# Substitutions in a nanobody against a dinitrogenase iron-molybdenum cofactor biosynthesis protein

The target was a dinitrogenase iron-molybdenum cofactor biosynthesis protein from Paenibacillaceae.

Target sequence: MEFQVAVASLDGVLINQHFGKNREFLIYRIQDNGEYELAERRELAAPCQSGQHHEDALVQAAKQLQDCSFVLVARIGPGAEKILAAHGIKAFEIYDRIDRAIDRLIQYLNGIKKKQESSTS

Starting nanobody, numbered sequentially rather than by an antibody scheme: QVQLVESGGGLVQAGGSLRLSCAASGYTEGINWMGWYRQAPGKERELVAGINLGSDAIYYADSVKGRFTISRDNAKNTVYLQMNSLKPEDTAVYYCAAKSLLSRNSRYWGQGTQVTVSS

In silico complex, binder last:
């Protein structure tokens, strides 16, 4: 089985976009064995009309990304991070090549798994 | 594997209250988020309320703000949805969902519990 990561990148090479200003995300599918692939280029829909504000736009973005467990962005404000967290999405601020950033995410997750396994004794 | 079991659904008159429960069991390590979705006939499943178990960040859909409250029992891997001032439009199957940092699945789902609000 696998999980998905949304990456804020316009060039497909660097994670260099701000969460709140970026509408295009690259969706990567990551497997348990550490292999991953680009599954989708997702452009987020514009907010609904009825007088939407910045926070409403952030909620709509989180809803459109709720199939992802993680978001990798160069910059994210604490309000947007809280909105993502409320939708079960963990954000990481990282300015790097996508391939290196995904490898670091996998290392982070392996570290959490190792802690969990040692706490079950 | 994580199993989610909902309870507390039923038939209630408009203006009434129900309390839904969702208990997580099995391999619950790493669960960091739980939430409630609902699906009315002919409509898409929508997120109603969610809670981050690490930070206590909470989301409510606009349609339920002020009427519904999500809460949790840290000792039991259980979340609740207190539903007050129920309306016929709240009629739906309510599903519990969970996410885990260690999960091989993007989300775990419960079986659903029916809530019917009669006028």

All structures and substitution effects described here were computed, and none was measured experimentally.

## CDR3 at target Phe70 and the nearby backbone

The first candidate carried L101N, and its predicted binding was reduced relative to the starting design, which served as the initial reference. Binder Leu101, in CDR3, had rested against target Phe70, whereas the asparagine variant could not be placed with confidence. A polar amide was probably a poor replacement for a hydrocarbon side chain beside an aromatic ring. Leucine was retained.

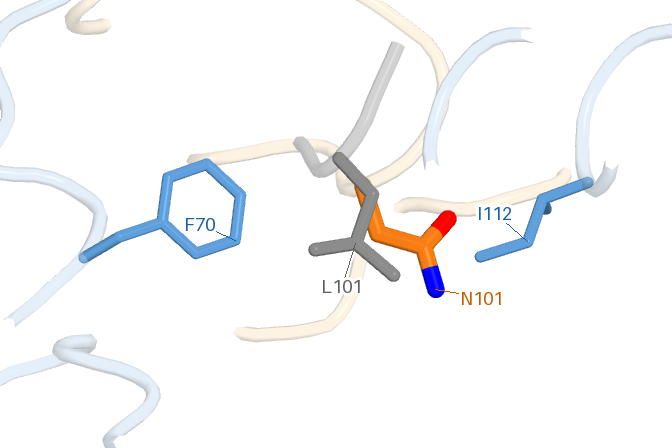
L101N beside target Phe70 and Ile112, with the old side chain in gray, the new one in orange and target residues in blue. Here and below, any dashes link polar atoms that lie close in one sampled model; only those that persist from model to model count as bonds in the text.

Computed binding also went down with K99W, in the same loop. Binder Lys99 had hydrogen-bonded to the backbone of target Gln66, Cys68, His87 and Gly88. The variant gave no reliable pose, but a rigid indole presumably could not mimic a flexible ammonium group reaching among backbone carbonyls. Lysine was kept.

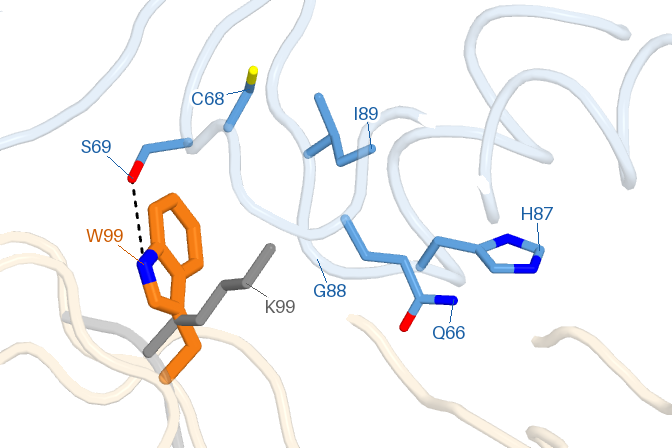
K99W with target Gln66, Cys68, His87, Gly88 and their neighbours.

## CDR2 along the target helices

With N52D in CDR2, predicted binding was improved. Binder Asn52 had touched target Ala85 and hydrogen-bonded to its backbone. Aspartate kept the contact but lost the bond, as expected for a carboxylate with no hydrogen to donate, and binder Lys99 lost its bond to the backbone of target His87. These losses did not explain the gain. The candidate became the reference.

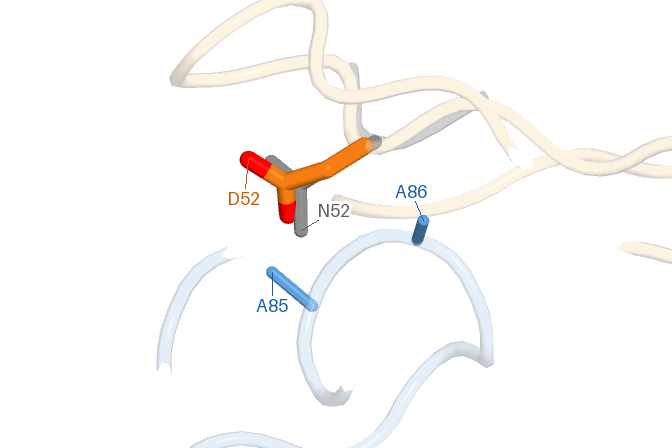
N52D next to target Ala85 and Ala86.

Y59S, also in CDR2, gave a much lower predicted affinity and was discarded. Binder Tyr59 had lain against target Val59, Ala86 and His87 and formed a hydrogen bond with target Lys63. The placement of the serine variant was uncertain. Serine preserves a hydroxyl but lacks the reach and broad face of the ring, which probably mattered on this helical surface.

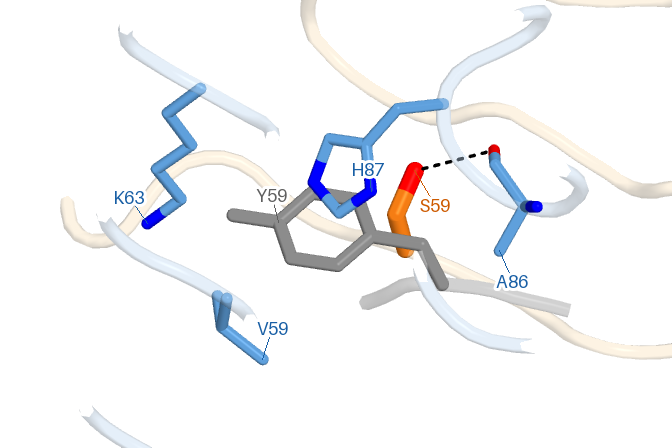
Y59S with target Val59, Lys63, Ala86 and His87.

## CDR3 and CDR1 near the target loops and N-terminus

Computed binding went up with the CDR3 substitution R107S. Binder Arg107 had only grazed target Gln66, and serine made no persistent contact, but the neighbouring binder Ser106 gained a hydrogen bond to the backbone of target Glu2. Removing a long, little-used side chain may have let the loop settle differently. The new reference carried both N52D and R107S.

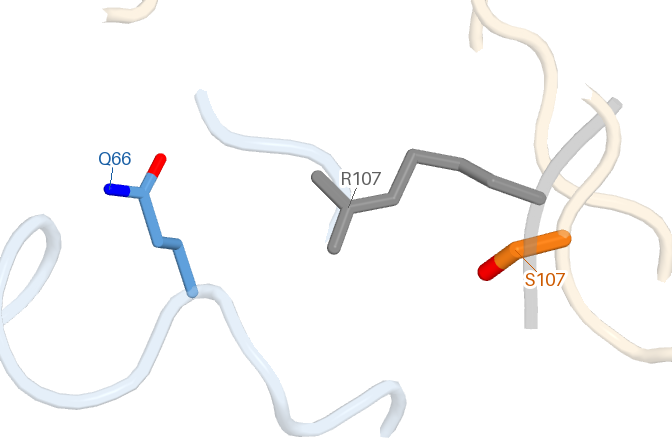
R107S near target Gln66.

The next candidate, N32Y in CDR1, showed greatly reduced predicted binding and was not retained. Binder Asn32 had no stable contact with the target, and the variant complex could not be modelled confidently, so contacts offered no explanation. One possibility was that the large ring disturbed the adjacent binder Trp33, which lay against target His87 and Gly88.

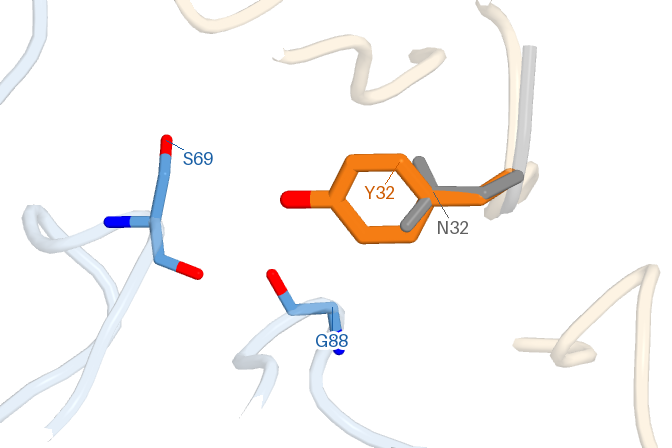
N32Y, with the variant superimposed on the earlier design's pose, near target Ser69 and Gly88.

R104L in CDR3 was expected to hurt binding severely. In the reference, binder Arg104 had shared a backbone-to-backbone hydrogen bond with target Glu2. Leucine instead packed against target Phe3, Ser69, Phe70 and Leu109 and bonded through its backbone to Ser69, while binder Ser106 also lost its bond to target Glu2. The new hydrophobic contacts apparently did not compensate for losing these bonds or the positive charge, and arginine stayed.

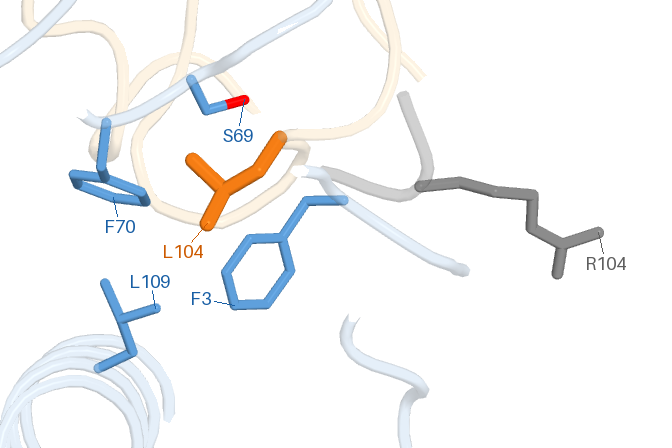
R104L, with the old binder superimposed on the new pose, among target Phe3, Ser69, Phe70 and Leu109.

Predicted affinity was lower for S106L, further along the loop. Binder Ser106 had touched target Met1 and bonded to the backbone of Glu2; leucine contacted target Met1, Phe3 and Phe70 but could not supply that bond. Binder Lys99 also lost its bond to target Cys68, and binder Leu102 its contact with target Gln116. The larger side chain may have gained local packing by displacing the rest of CDR3. Serine was retained.

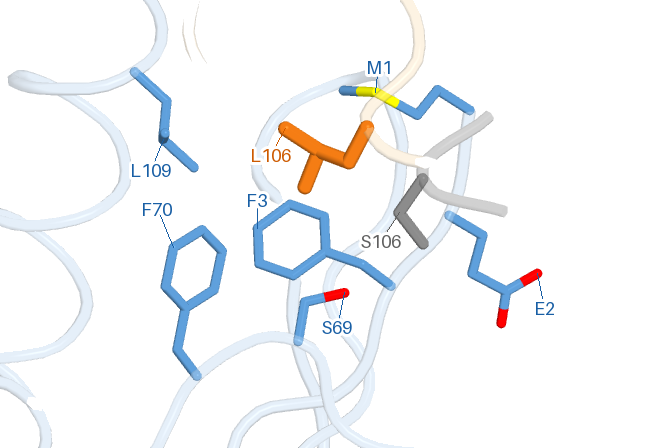
S106L with target Met1, Glu2, Phe3, Phe70 and nearby residues.

## Helical surfaces around target His87 and Gln116

Computed binding went down sharply with Y59R, which was rejected. The reference had binder Tyr59 against target Val59, Ala86 and His87, while no dependable arrangement emerged for arginine. Together with the serine result, this suggested that length and hydrogen-bonding ability could not stand in for an aromatic ring on this partly nonpolar patch.

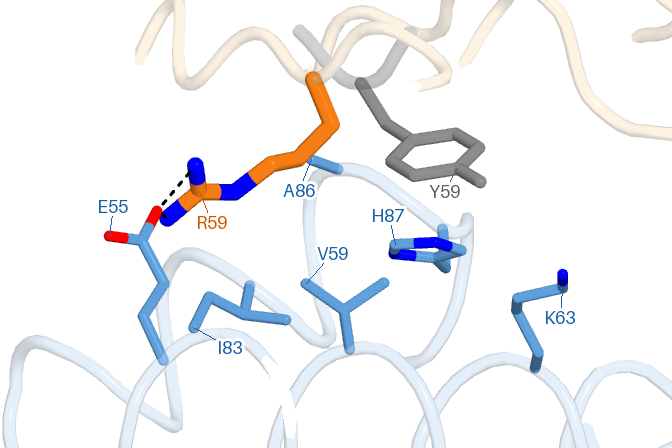
Y59R with target Glu55, Val59, Lys63, Ile83, Ala86 and His87.

The CDR1 substitution E29S left predicted binding essentially unchanged. Binder Glu29 and its serine replacement both touched target Gln116, suggesting that this contact required neither a negative charge nor a long side chain. The reference kept glutamate.

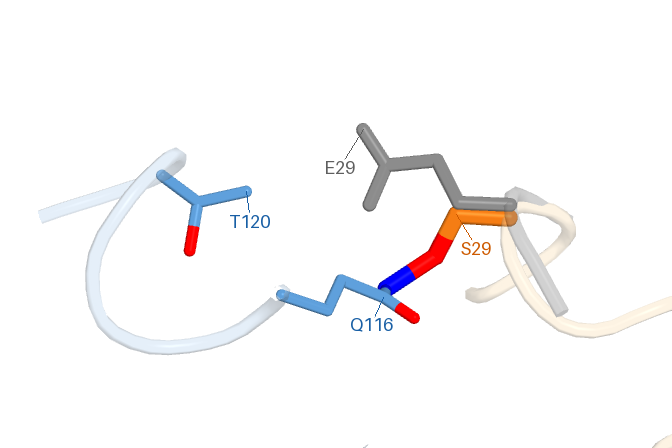
E29S beside target Gln116 and Thr120.

For L102P in CDR3, predicted affinity was far lower. Binder Leu102 had lain along a target helix at Ile112, Lys113 and Gln116, and the proline variant lacked a trustworthy pose. Proline has less reach, restricts the backbone and removes its amide hydrogen, so both packing and loop shape may have suffered. Leucine remained.

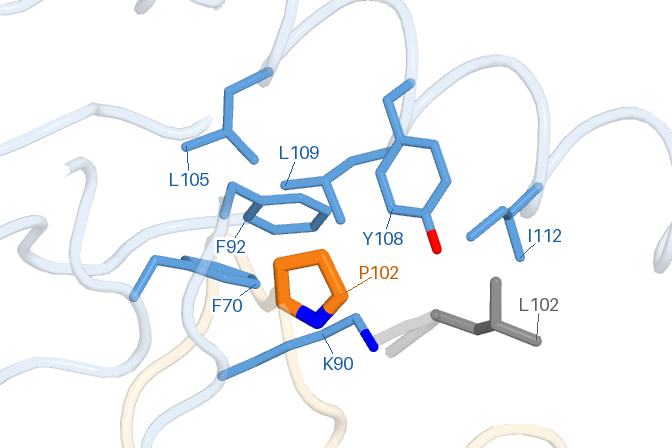
L102P, with the variant superimposed on the earlier design's pose, near target Phe70, Lys90, Tyr108, Leu109 and Ile112.

## Lightly contacting positions in the binding loops

Predicted binding was improved by S103N in CDR3. Binder Ser103 had only brushed target Met1, and asparagine had no lasting contact of its own. However, binder Leu101 gained a contact with target Lys90, and binder Arg104 now packed against target Phe3 and bonded through its backbone to target Ser69. The bonds from binder Lys99 to target Cys68 and from binder Ser106 to target Glu2 were lost. The benefit therefore seemed indirect, arising from a repositioned loop. S103N joined N52D and R107S in the reference.

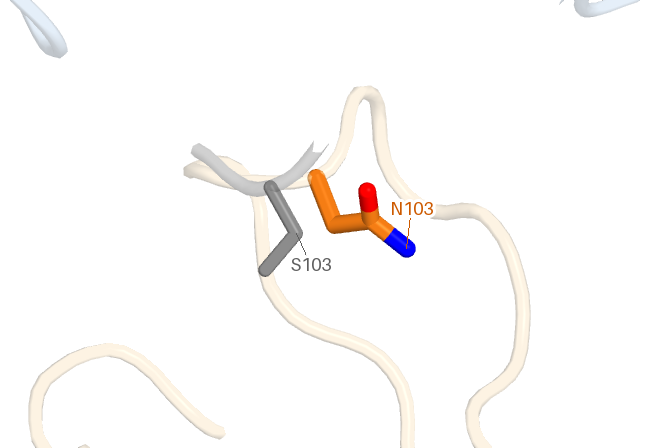
S103N, with no target residue close enough to be drawn.

Computed binding stayed about level with Y27S in CDR1. Neither tyrosine nor serine engaged the target consistently, which fitted a position outside the main interface. A salt bridge appeared between binder Arg104 and target Asp32 without an evident net benefit, and the substitution was not carried forward.

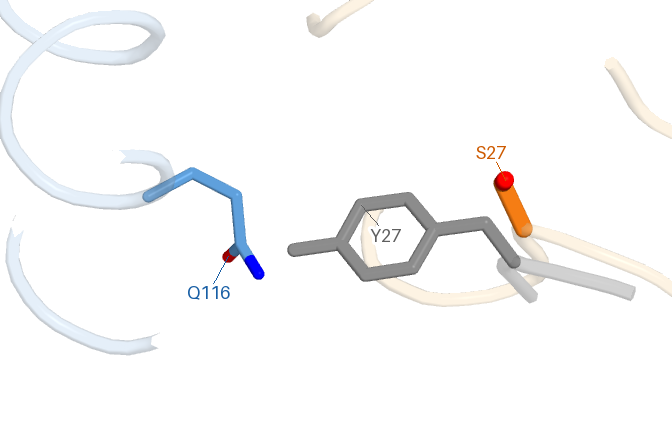
Y27S with target Gln116.

G50A in CDR2 strongly reduced predicted binding. Binder Gly50 had made only marginal contact with target Ala86, and the alanine variant could not be positioned reliably. There may have been no room for even a methyl group, or the backbone may have needed the flexibility of glycine; the contacts did not settle this. Glycine was kept.

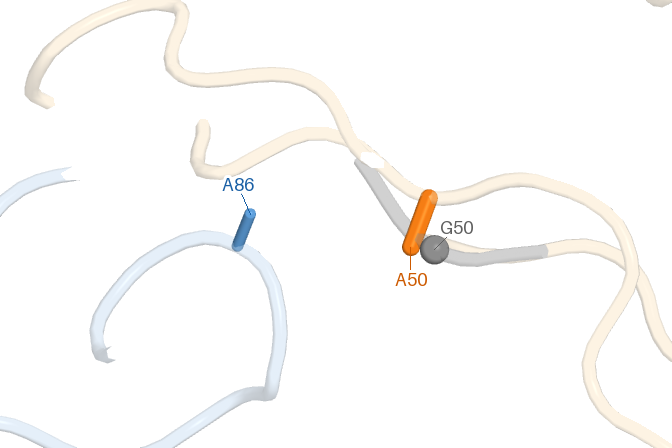
G50A near target Ala86.

The candidate bearing S106D had a much lower predicted affinity and was set aside. Binder Ser106 by then only skimmed target Glu2, Phe3 and Ser69, and aspartate held no contact. Binder Arg104 exchanged its interactions with target Leu109 and Asn110 for others with Ser69, Phe70 and Gly88, while binder Leu101 lost target Lys90. Repulsion from target Glu2 may have contributed, but the earlier result with neutral leucine suggested that larger side chains here disturbed the loop regardless of charge.

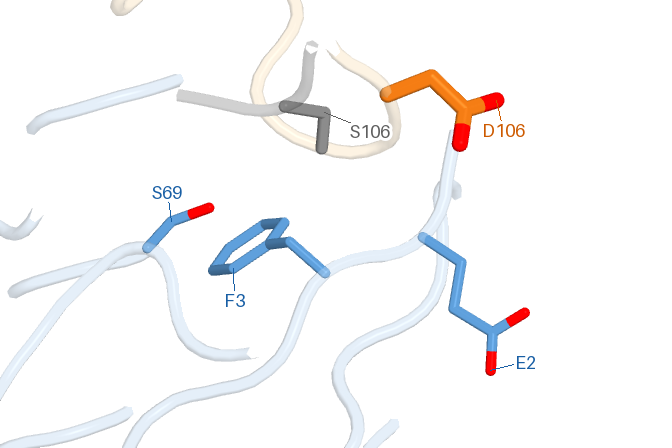
S106D with target Glu2, Phe3 and Ser69.

## Helix-facing side chains of CDR2 and CDR1

Y59Q was expected to hurt binding greatly, and tyrosine was again retained. Binder Tyr59 had covered target Val59, Ala86 and His87, whereas the glutamine variant yielded no convincing pose. Serine, arginine and glutamine differ in size and charge but all lack the ring, making lost aromatic packing the simplest shared explanation.

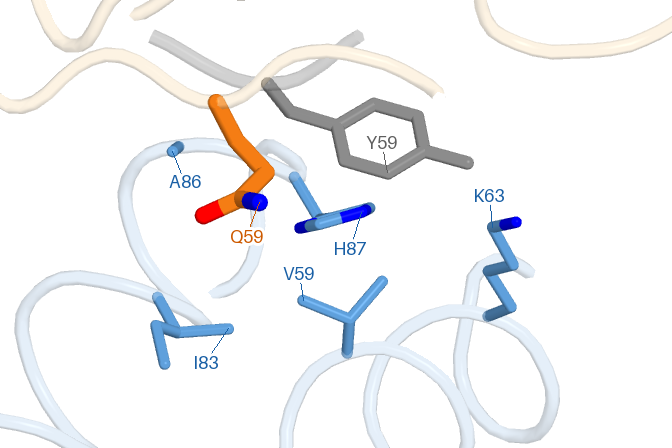
Y59Q with target Val59, Lys63, Ile83, Ala86 and His87.

With E29F in CDR1, computed binding went down steeply. Binder Glu29 had hydrogen-bonded to target Gln116, while phenylalanine packed against target Ile112 and Gln116. Binder Lys99 gained a bond to the backbone of target Gln66, but binder Leu101, Arg104 and Asn105 lost interactions with target Lys90, Asn110 and Ser69, respectively. Since serine had been tolerated, a bulky ring unsettling CDR3 was a likelier cause than the missing charge. The reference stood.

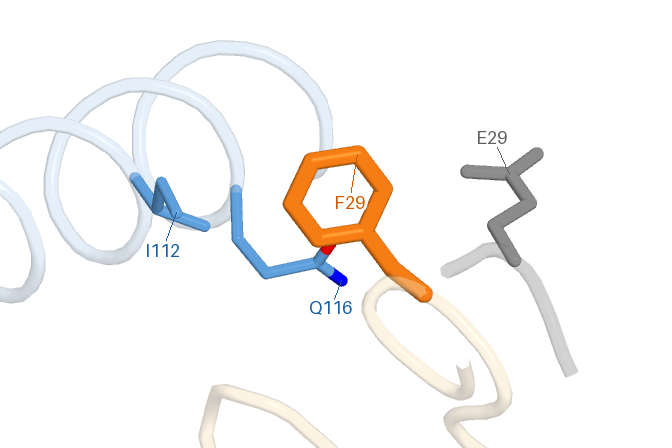
E29F beside target Ile112 and Gln116.

## The interface as a whole

The best design combined N52D, S103N and R107S. Its predicted affinity was much higher than that of the starting nanobody, and its interface was modelled with confidence.

Final sequence: QVQLVESGGGLVQAGGSLRLSCAASGYTEGINWMGWYRQAPGKERELVAGIDLGSDAIYYADSVKGRFTISRDNAKNTVYLQMNSLKPEDTAVYYCAAKSLLNRNSSYWGQGTQVTVSS

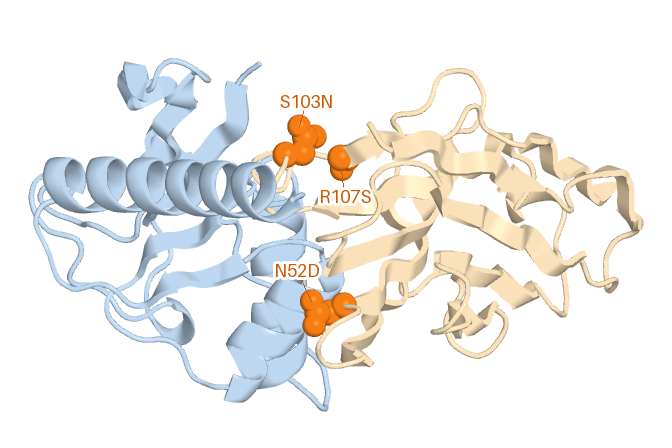
The final complex, with the target in pale blue, the binder in pale orange and the side chains that differ from the start as orange spheres.

On the target surface around Ala86 and His87, the predictions favored an aromatic side chain at binder position 59, where tyrosine was the only one examined, together with glycine at 50 and aspartate over asparagine at 52. Binder Trp33, Leu47 and Ala57 also contacted this region but were never varied.

In CDR3, the predictions favored a flexible, positively charged donor at position 99 to meet the target backbone at Gly88. They also favored leucines at 101 and 102, covering target Phe70 and the helix bearing Ile112, and arginine over leucine at 104, which finally reached target Phe3, Leu109 and Asn110. Binder Asn105, also never varied, bonded to target Ser69 and Gly88. Small, neutral polar residues were preferred at binder positions 103, 106 and 107, probably because they allowed their neighbours to fit.

The predictions argued against the polar replacements tried for binder Tyr59 and Leu101, proline at 102, bulky rings at 29, 32 and 99, and larger side chains at 50 and 106. Added hydrophobic contact was a poor guide, since it accompanied lower computed binding at positions 29, 104 and 106. By contrast, none of the retained substitutions gained a direct contact of its own, so each change had to be judged across the whole interface.